The target was a Bet v I/Major latex protein domain-containing protein from Pentapetalae.

Target sequence: MASKLEVDVEVKCNAEKYWESIRDSNTIFPKAFPDQYKCIKVLEGDGKSVGSVRHITYGEGSPLVKESEERVDIVDEADKKVSYSVIGGDLLKYYKNFKATLVITPKGDGSLVKWTCDFEKASAEIPDPNVIKEFAVKNFIELDDYIHKTMQA

Starting binder: SEEERLEREIARLKRRIRSLEVRYDAAENAGDDELADKLFLQLIDAQIAYFHAREALERARARREARENQ

Structure prediction before any mutation:
Amino acid sequence: MASKLEVDVEVKCNAEKYWESIRDSNTIFPKAFPDQYKCIKVLEGDGKSVGSVRHITYGEGSPLVKESEERVDIVDEADKKVSYSVIGGDLLKYYKNFKATLVITPKGDGSLVKWTCDFEKASAEIPDPNVIKEFAVKNFIELDDYIHKTMQA
Amino acid sequence: SEEERLEREIARLKRRIRSLEVRYDAAENAGDDELADKLFLQLIDAQIAYFHAREALERARARREARENQ
Repeated sequence: MASKLEVDVEVKCNAEKYWESIRDSNTIFPKAFPDQYKCIKVLEGDGKSVGSVRHITYGEGSPLVKESEERVDIVDEADKKVSYSVIGGDLLKYYKNFKATLVITPKGDGSLVKWTCDFEKASAEIPDPNVIKEFAVKNFIELDDYIHKTMQA
Repeated sequence: SEEERLEREIARLKRRIRSLEVRYDAAENAGDDELADKLFLQLIDAQIAYFHAREALERARARREARENQ
């Protein structure tokens, strides 16, 4: 049964800088948020281009268990859009065909971050992945704060 | 205090998660799919509760630190 969640997050950073940071997330996230992201390793490709695969080891601050593998499906630099699919890890016990898409657009002096995920529950008893949406929102807000501290301090 | 209550809840949830992981692994290794599926759902619920409790504790600590830095 296919389903969708989405959320819009307003951030203070301009779209270009925020996009640049998202594109560097393999390096930034473990450094800035080690309680949530212990390690991110590139398994295939350069970690940024379509077809790249990364392995994420989560920390205790993450609702996600142990690890996951993600493949980059879409990169649109002009529209500041990136999409990835979960291809390994415990998330697949909960949700089949989990795919997330992120689009960053200018809004005033800052940006609007639109995050969506498409998924299929493994069984009817599995709850909707609202906690993953909450985690995504936390990541986007904390990234915005991190960029401001490192750029404005 | 709120922080102390949350710390106790987090510790309780952490112990429950560890217990559920051990039982889940054992059920999977035994091929007991019905028990494994039941334990997996309980594990999901516990992990969500743990994440929310950790989030609440982070917010409570941030509020205290802000007051202390005035």

All structures and effects on binding described here were computed rather than measured.

## Step 1: I44->F

I44->F, applied to the starting design, yielded a binder predicted to be tighter. On binder helix 2, isoleucine had rested against target Y94 and P127, whereas phenylalanine met V65 and Y95. Binder Y24 and D25 also engaged target K66, while binder L41 left target E125 and I126. The larger ring probably filled this hydrophobic patch better. This design became the reference, the best so far and the basis for further replacements.

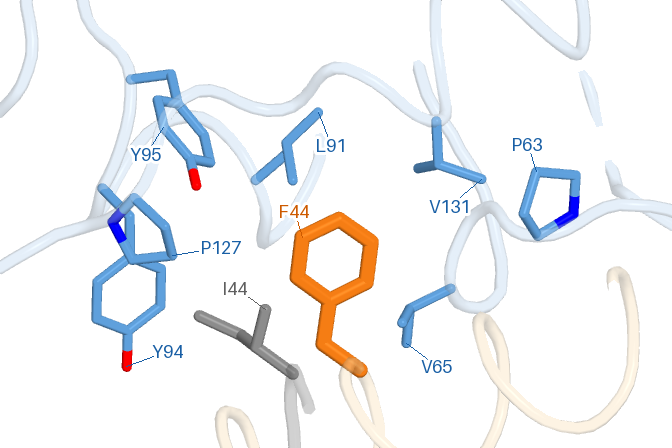
I44->F near target V65, Y94, Y95 and P127, with the old side chain gray, the new one orange and target residues blue. The close-ups each come from a single predicted structure, whose polar contacts are dashed; the text goes by what most predictions agree on, which may be fewer bonds.

## Step 2: E58->W

With E58->W, the binder was predicted to be looser than the reference. The helix 2 glutamate had formed a salt bridge with target K138, though it lay near the like-charged E142. Tryptophan only grazed target D35, and the binder shifted, suggesting that a bulky ring suited this charged area poorly.

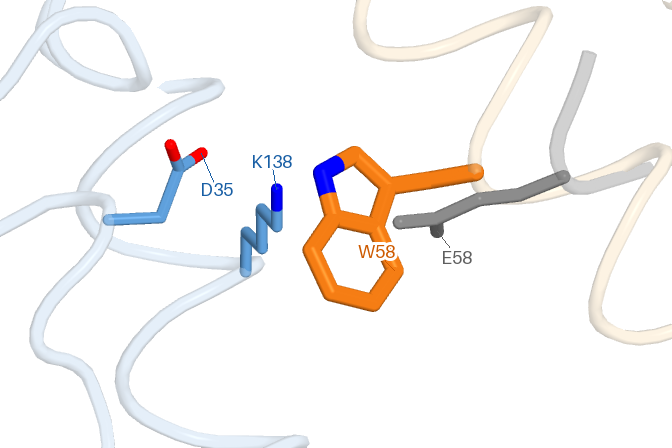
E58->W beside target D35 and K138.

## Step 3: Y24->H

When Y24->H was introduced on helix 1, the modelled complex was about as tight as before. Tyrosine had leaned on target K66 and hydrogen-bonded to D90, but histidine found no lasting partner. The binder shifted, and new contacts, including binder F44 against target Y94, may have compensated. The reference was kept.

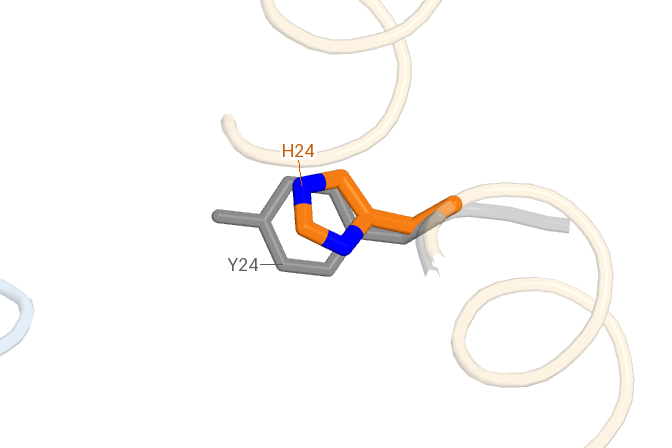
Y24->H, with the old binder overlaid on the new pose and no target residue near enough to draw.

## Step 4: Q47->I

For Q47->I, predicted binding was sharply down. Both side chains lay against target P63 from helix 2, so that contact did not explain the drop. Elsewhere, binder Y24 and D25 lost target K66. A nonpolar side chain branched close to the backbone may have fitted this target loop less well than flexible, polar glutamine.

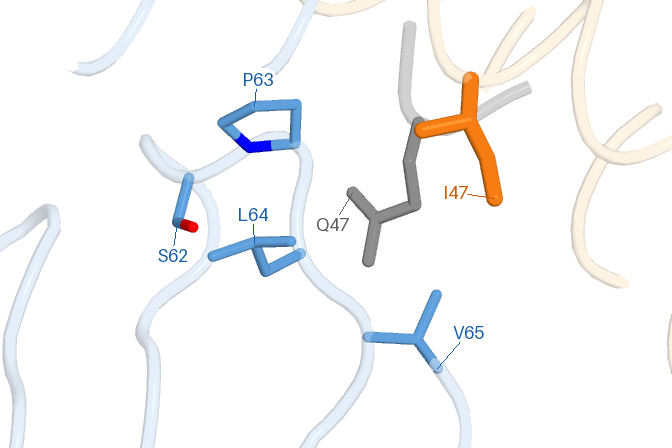
Q47->I beside target S62, P63, L64 and V65.

## Step 5: R54->L

R54->L, on helix 2, gave a binder expected to hold the target more loosely. Arginine had made a salt bridge with target D35, while leucine merely brushed E60 and G61. A hydrophobic side chain was plausibly a poor match for these acidic surroundings.

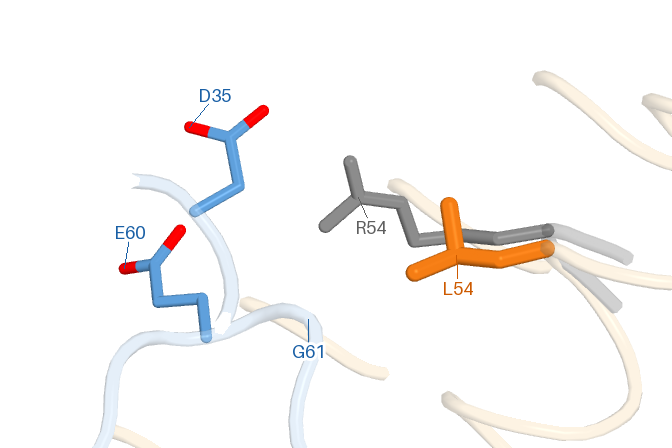
R54->L with target D35, E60 and G61.

## Step 6: D37->Y

The D37->Y variant came out looser than the reference in the prediction. Aspartate, on helix 2, had scarcely reached target K93 and Y94. Tyrosine gained a hydrogen bond to target S123, but binder Y24 and Q47 lost their contacts with target K66 and P63, respectively. Those losses may have outweighed the new bond.

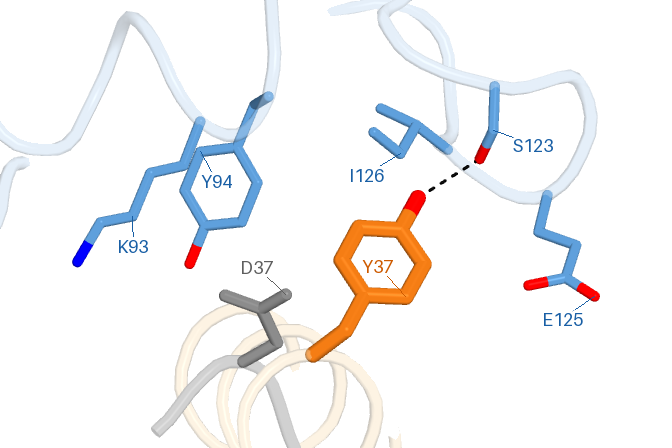
D37->Y near target K93, Y94 and S123.

## Step 7: F51->T

Once F51->T was introduced, the predicted complex was far weaker. From helix 2, phenylalanine had spanned target loop residue P63 and helical residues V131, F135 and K138. The variant could not be placed reliably on the target. Small, polar threonine presumably could not fill the space that the ring had occupied.

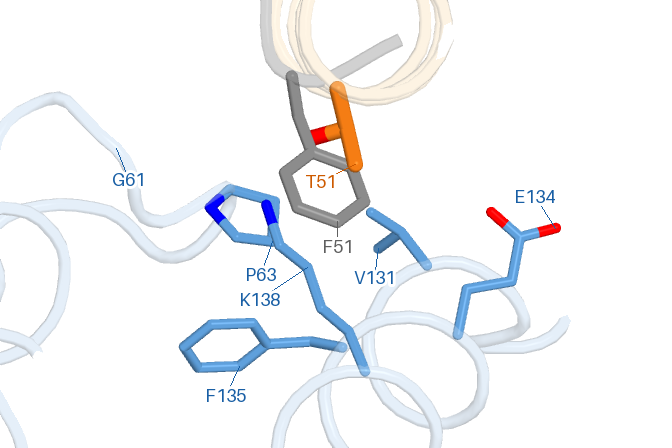
F51->T among target P63, V131, F135 and K138.

## Step 8: R54->S

Computed binding was essentially flat for R54->S, and the reference stayed. Serine gave up the salt bridge to target D35 and made no stable contact of its own. The bridge therefore seemed dispensable, and leucine's earlier penalty more likely came from its hydrophobic character.

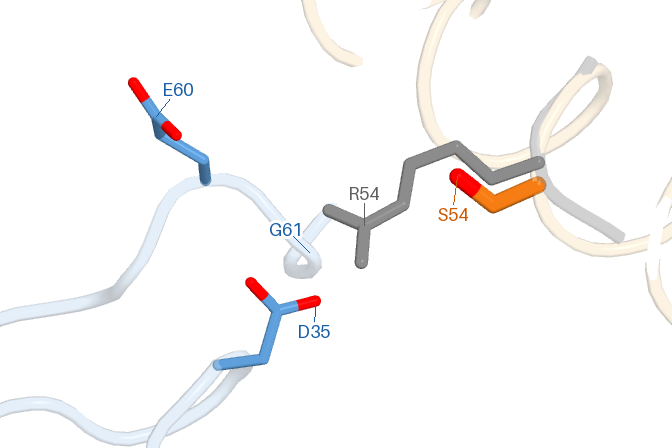
R54->S near target D35, E60 and G61.

## Step 9: E28->R

E28->R, on helix 1, yielded a binder predicted to match the reference, and was not carried forward. Glutamate had paired with target K93 while lying near the like-charged D90. Arginine reversed this, pairing with D90 and lying near K93. Either charge thus met both attraction and repulsion, which probably evened out.

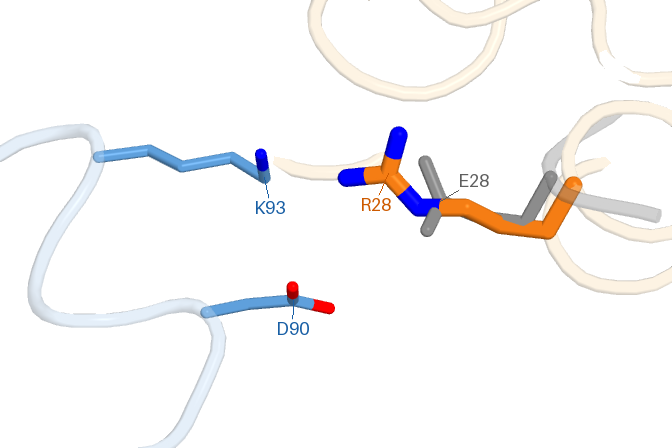
E28->R beside target D90 and K93.

## Step 10: F51->K

With F51->K, the binder was expected to be far looser than the reference. No dependable bound arrangement emerged to replace the ring's contacts with target P63, V131, F135 and K138. Lysine offered length, but probably put a positive charge into a largely nonpolar site beside target K138.

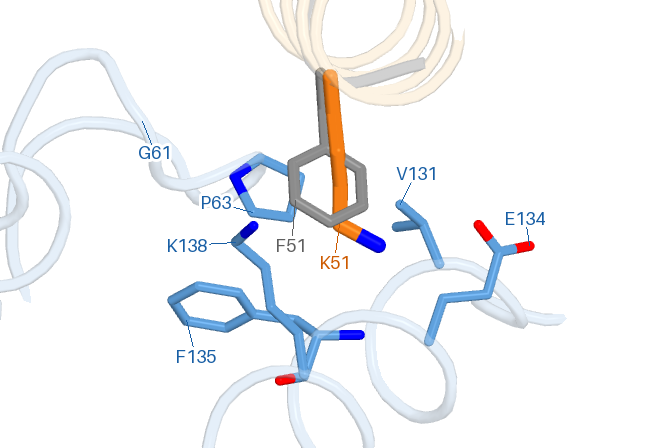
F51->K overlaid on the earlier design's pose, near target P63, V131, F135 and K138.

## Step 11: E58->D

When E58->D was made, the modelled complex was about equally tight, so glutamate stayed. The shorter aspartate lost the salt bridge to target K138 but also escaped the like charge of E142. These effects may have cancelled, without the bulk that tryptophan had brought.

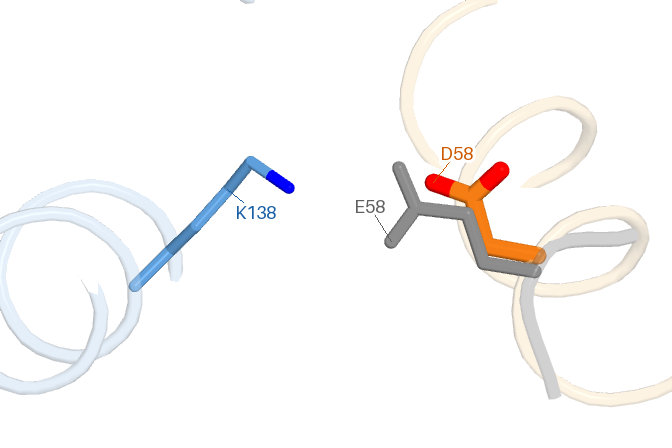
E58->D with target K138.

## Step 12: F40->E

Predicted binding fell steeply with F40->E. The helix 2 phenylalanine had nestled against target V65, D90 and Y94, whereas glutamate lay against K93 and Y94. Binder D25 and E28 also lost their salt bridges to target K66 and K93. A carboxylate was probably costly to bury on this partly hydrophobic surface.

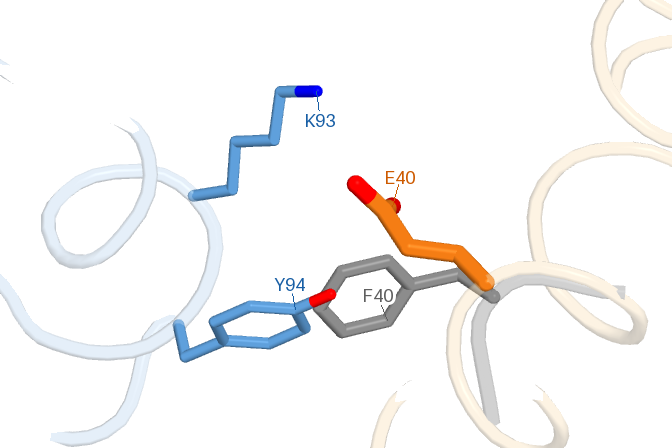
F40->E near target K93 and Y94, with the old binder overlaid on the new pose.

## Step 13: R54->V

R54->V produced a binder computed to be looser. Valine lost the bridge to target D35 and had no persistent target contact. Serine had done the same without penalty, so the result again pointed to hydrophobic character, perhaps compounded by valine's poor fit in helices.

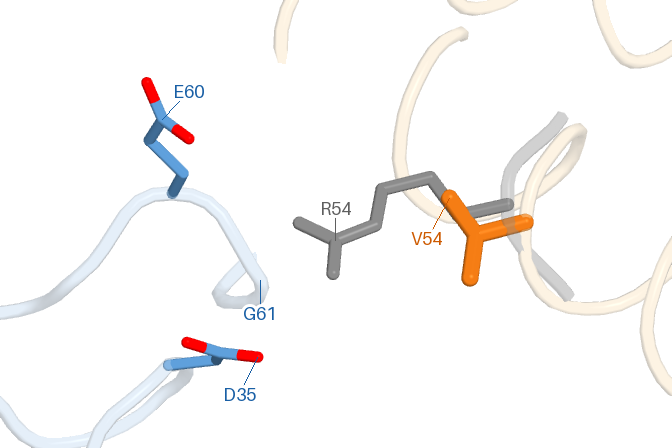
R54->V beside target D35, E60 and G61.

## Step 14: Q47->L

The prediction for Q47->L was a looser binder than the reference. Leucine kept glutamine's contact with target P63 and added V65, while binder Y24 lost target K66. Extra nonpolar contact evidently did not make up for replacing the amide, although leucine cost less than isoleucine had.

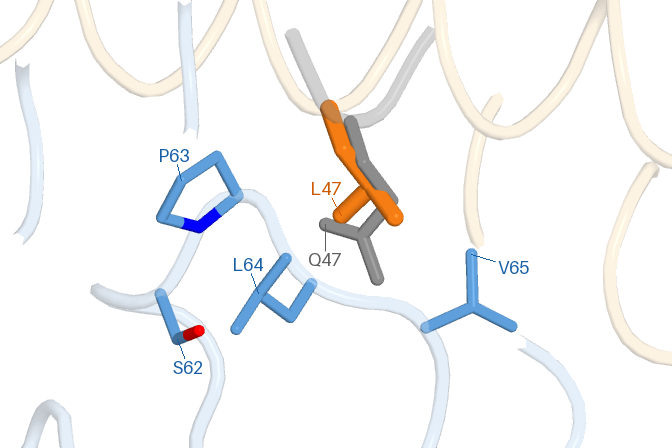
Q47->L with target S62, P63, L64 and V65.

## Step 15: F40->L

When F40->L was introduced, the predicted complex was tighter. Leucine sat against target K93 and Y94, where the ring had met V65, D90 and Y94. The binder shifted: its L41 regained target E125 and I126, and its E21 replaced D25 as the salt-bridge partner of target K66. Glutamate at position 40 had touched the same residues as leucine, so a compact, nonpolar side chain was probably what mattered. This variant became the reference.

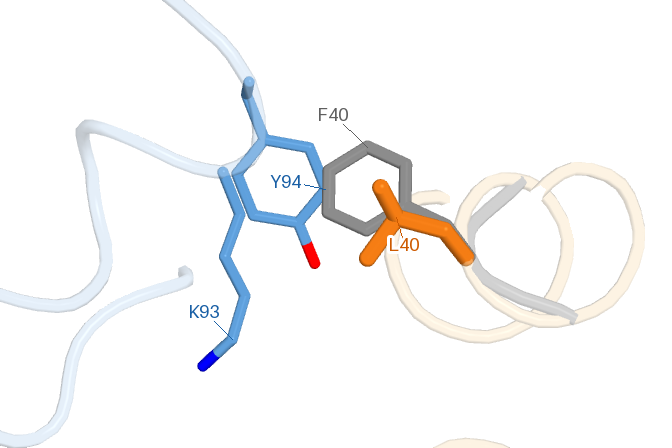
F40->L beside target K93 and Y94, with the old binder superimposed on the new pose.

## Step 16: I48->T

For I48->T, computed binding was up. Both side chains rested on target V131 from helix 2, so the contacts did not explain the gain. The smaller, more polar threonine may have suited a partly exposed position. It joined F44 and L40 in the reference.

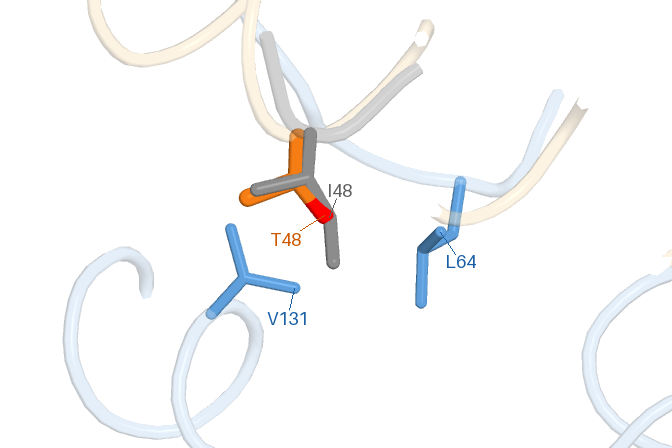
I48->T near target L64 and V131.

## Step 17: L43->M

L43->M, on helix 2, yielded a binder modelled as roughly equivalent to the reference, and was not kept. Both side chains only skimmed target Y94, suggesting a peripheral position. Binder Y24 gained contact with target K93, while binder F51 lost target G61.

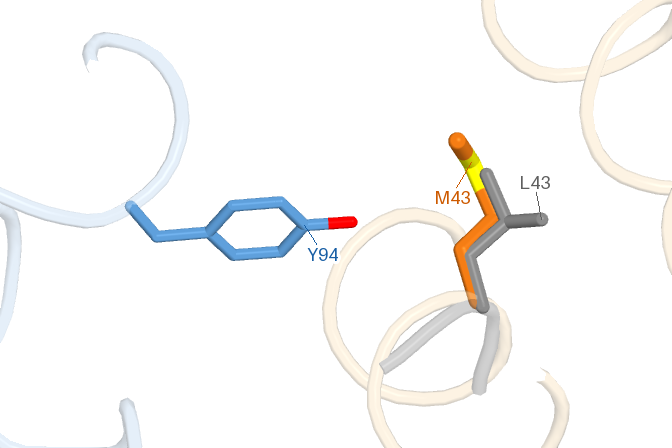
L43->M beside target Y94.

## Step 18: F51->I

With F51->I, the binder was predicted to be looser than the reference. Isoleucine kept target G61 and P63 and added S62, but no longer reached V131 and F135. Binder E55 also stopped resting against target K138. Hydrophobicity apparently preserved the loop contact, while reaching the target helix as well took the larger ring.

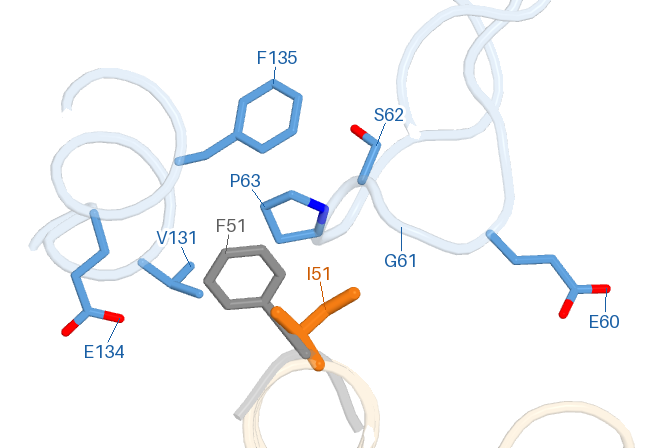
F51->I among target G61, S62, P63, V131 and F135.

## Step 19: Y50->F

After Y50->F on helix 2, the complex was little different in predicted strength, and tyrosine stayed. Its hydrogen bond to target E60 gave way to simple contact between the ring and the same residue, so the hydroxyl appeared to add little.

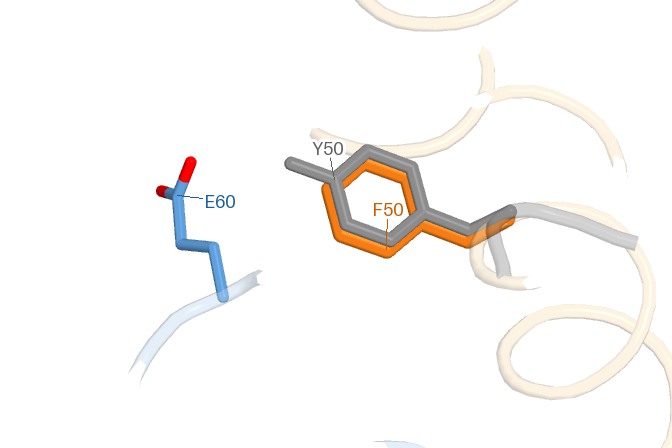
Y50->F with target E60.

## The resulting design

The best design combined I44->F, F40->L and I48->T. It was predicted to bind far better than the start, with a confidently modelled interface.

Final binder: SEEERLEREIARLKRRIRSLEVRYDAAENAGDDELADKLLLQLFDAQTAYFHAREALERARARREARENQ

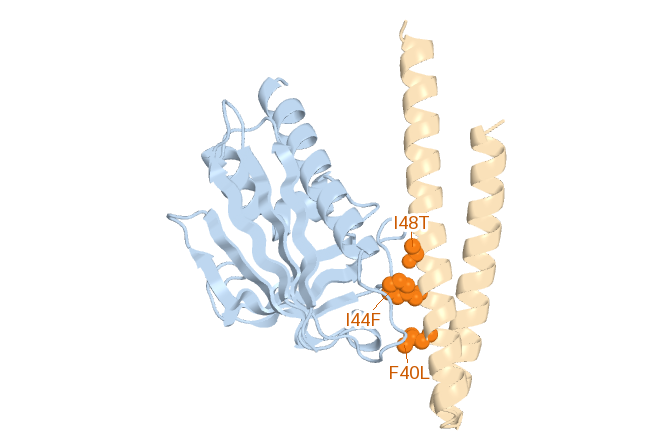
The final complex, with the target pale blue, the binder pale orange and the replaced side chains L40, F44 and T48 as orange spheres.

## What the predictions favored

The predictions favored a binder whose helix 2 carried a hydrophobic core. Binder F51 bridged target G61 and P63 to V131 and F135, and every replacement tried there lowered predicted binding. Position 44 preferred an aromatic ring, which finally lay against target L64, Y94, Y95 and P127. Position 40 did best with leucine against target K93 and Y94. Next to this core, polar side chains were favored: glutamine at 47 by target L64, and threonine at 48 on target V131.

The salt bridges and hydrogen bonds tested around the core mattered less, since binder positions 24, 28, 50, 54 and 58 each tolerated a replacement that altered them. The predictions argued against a negative charge at 40, smaller or charged residues at 51, branched hydrophobic residues at 47 and 54, and bulky aromatics at 37 and 58.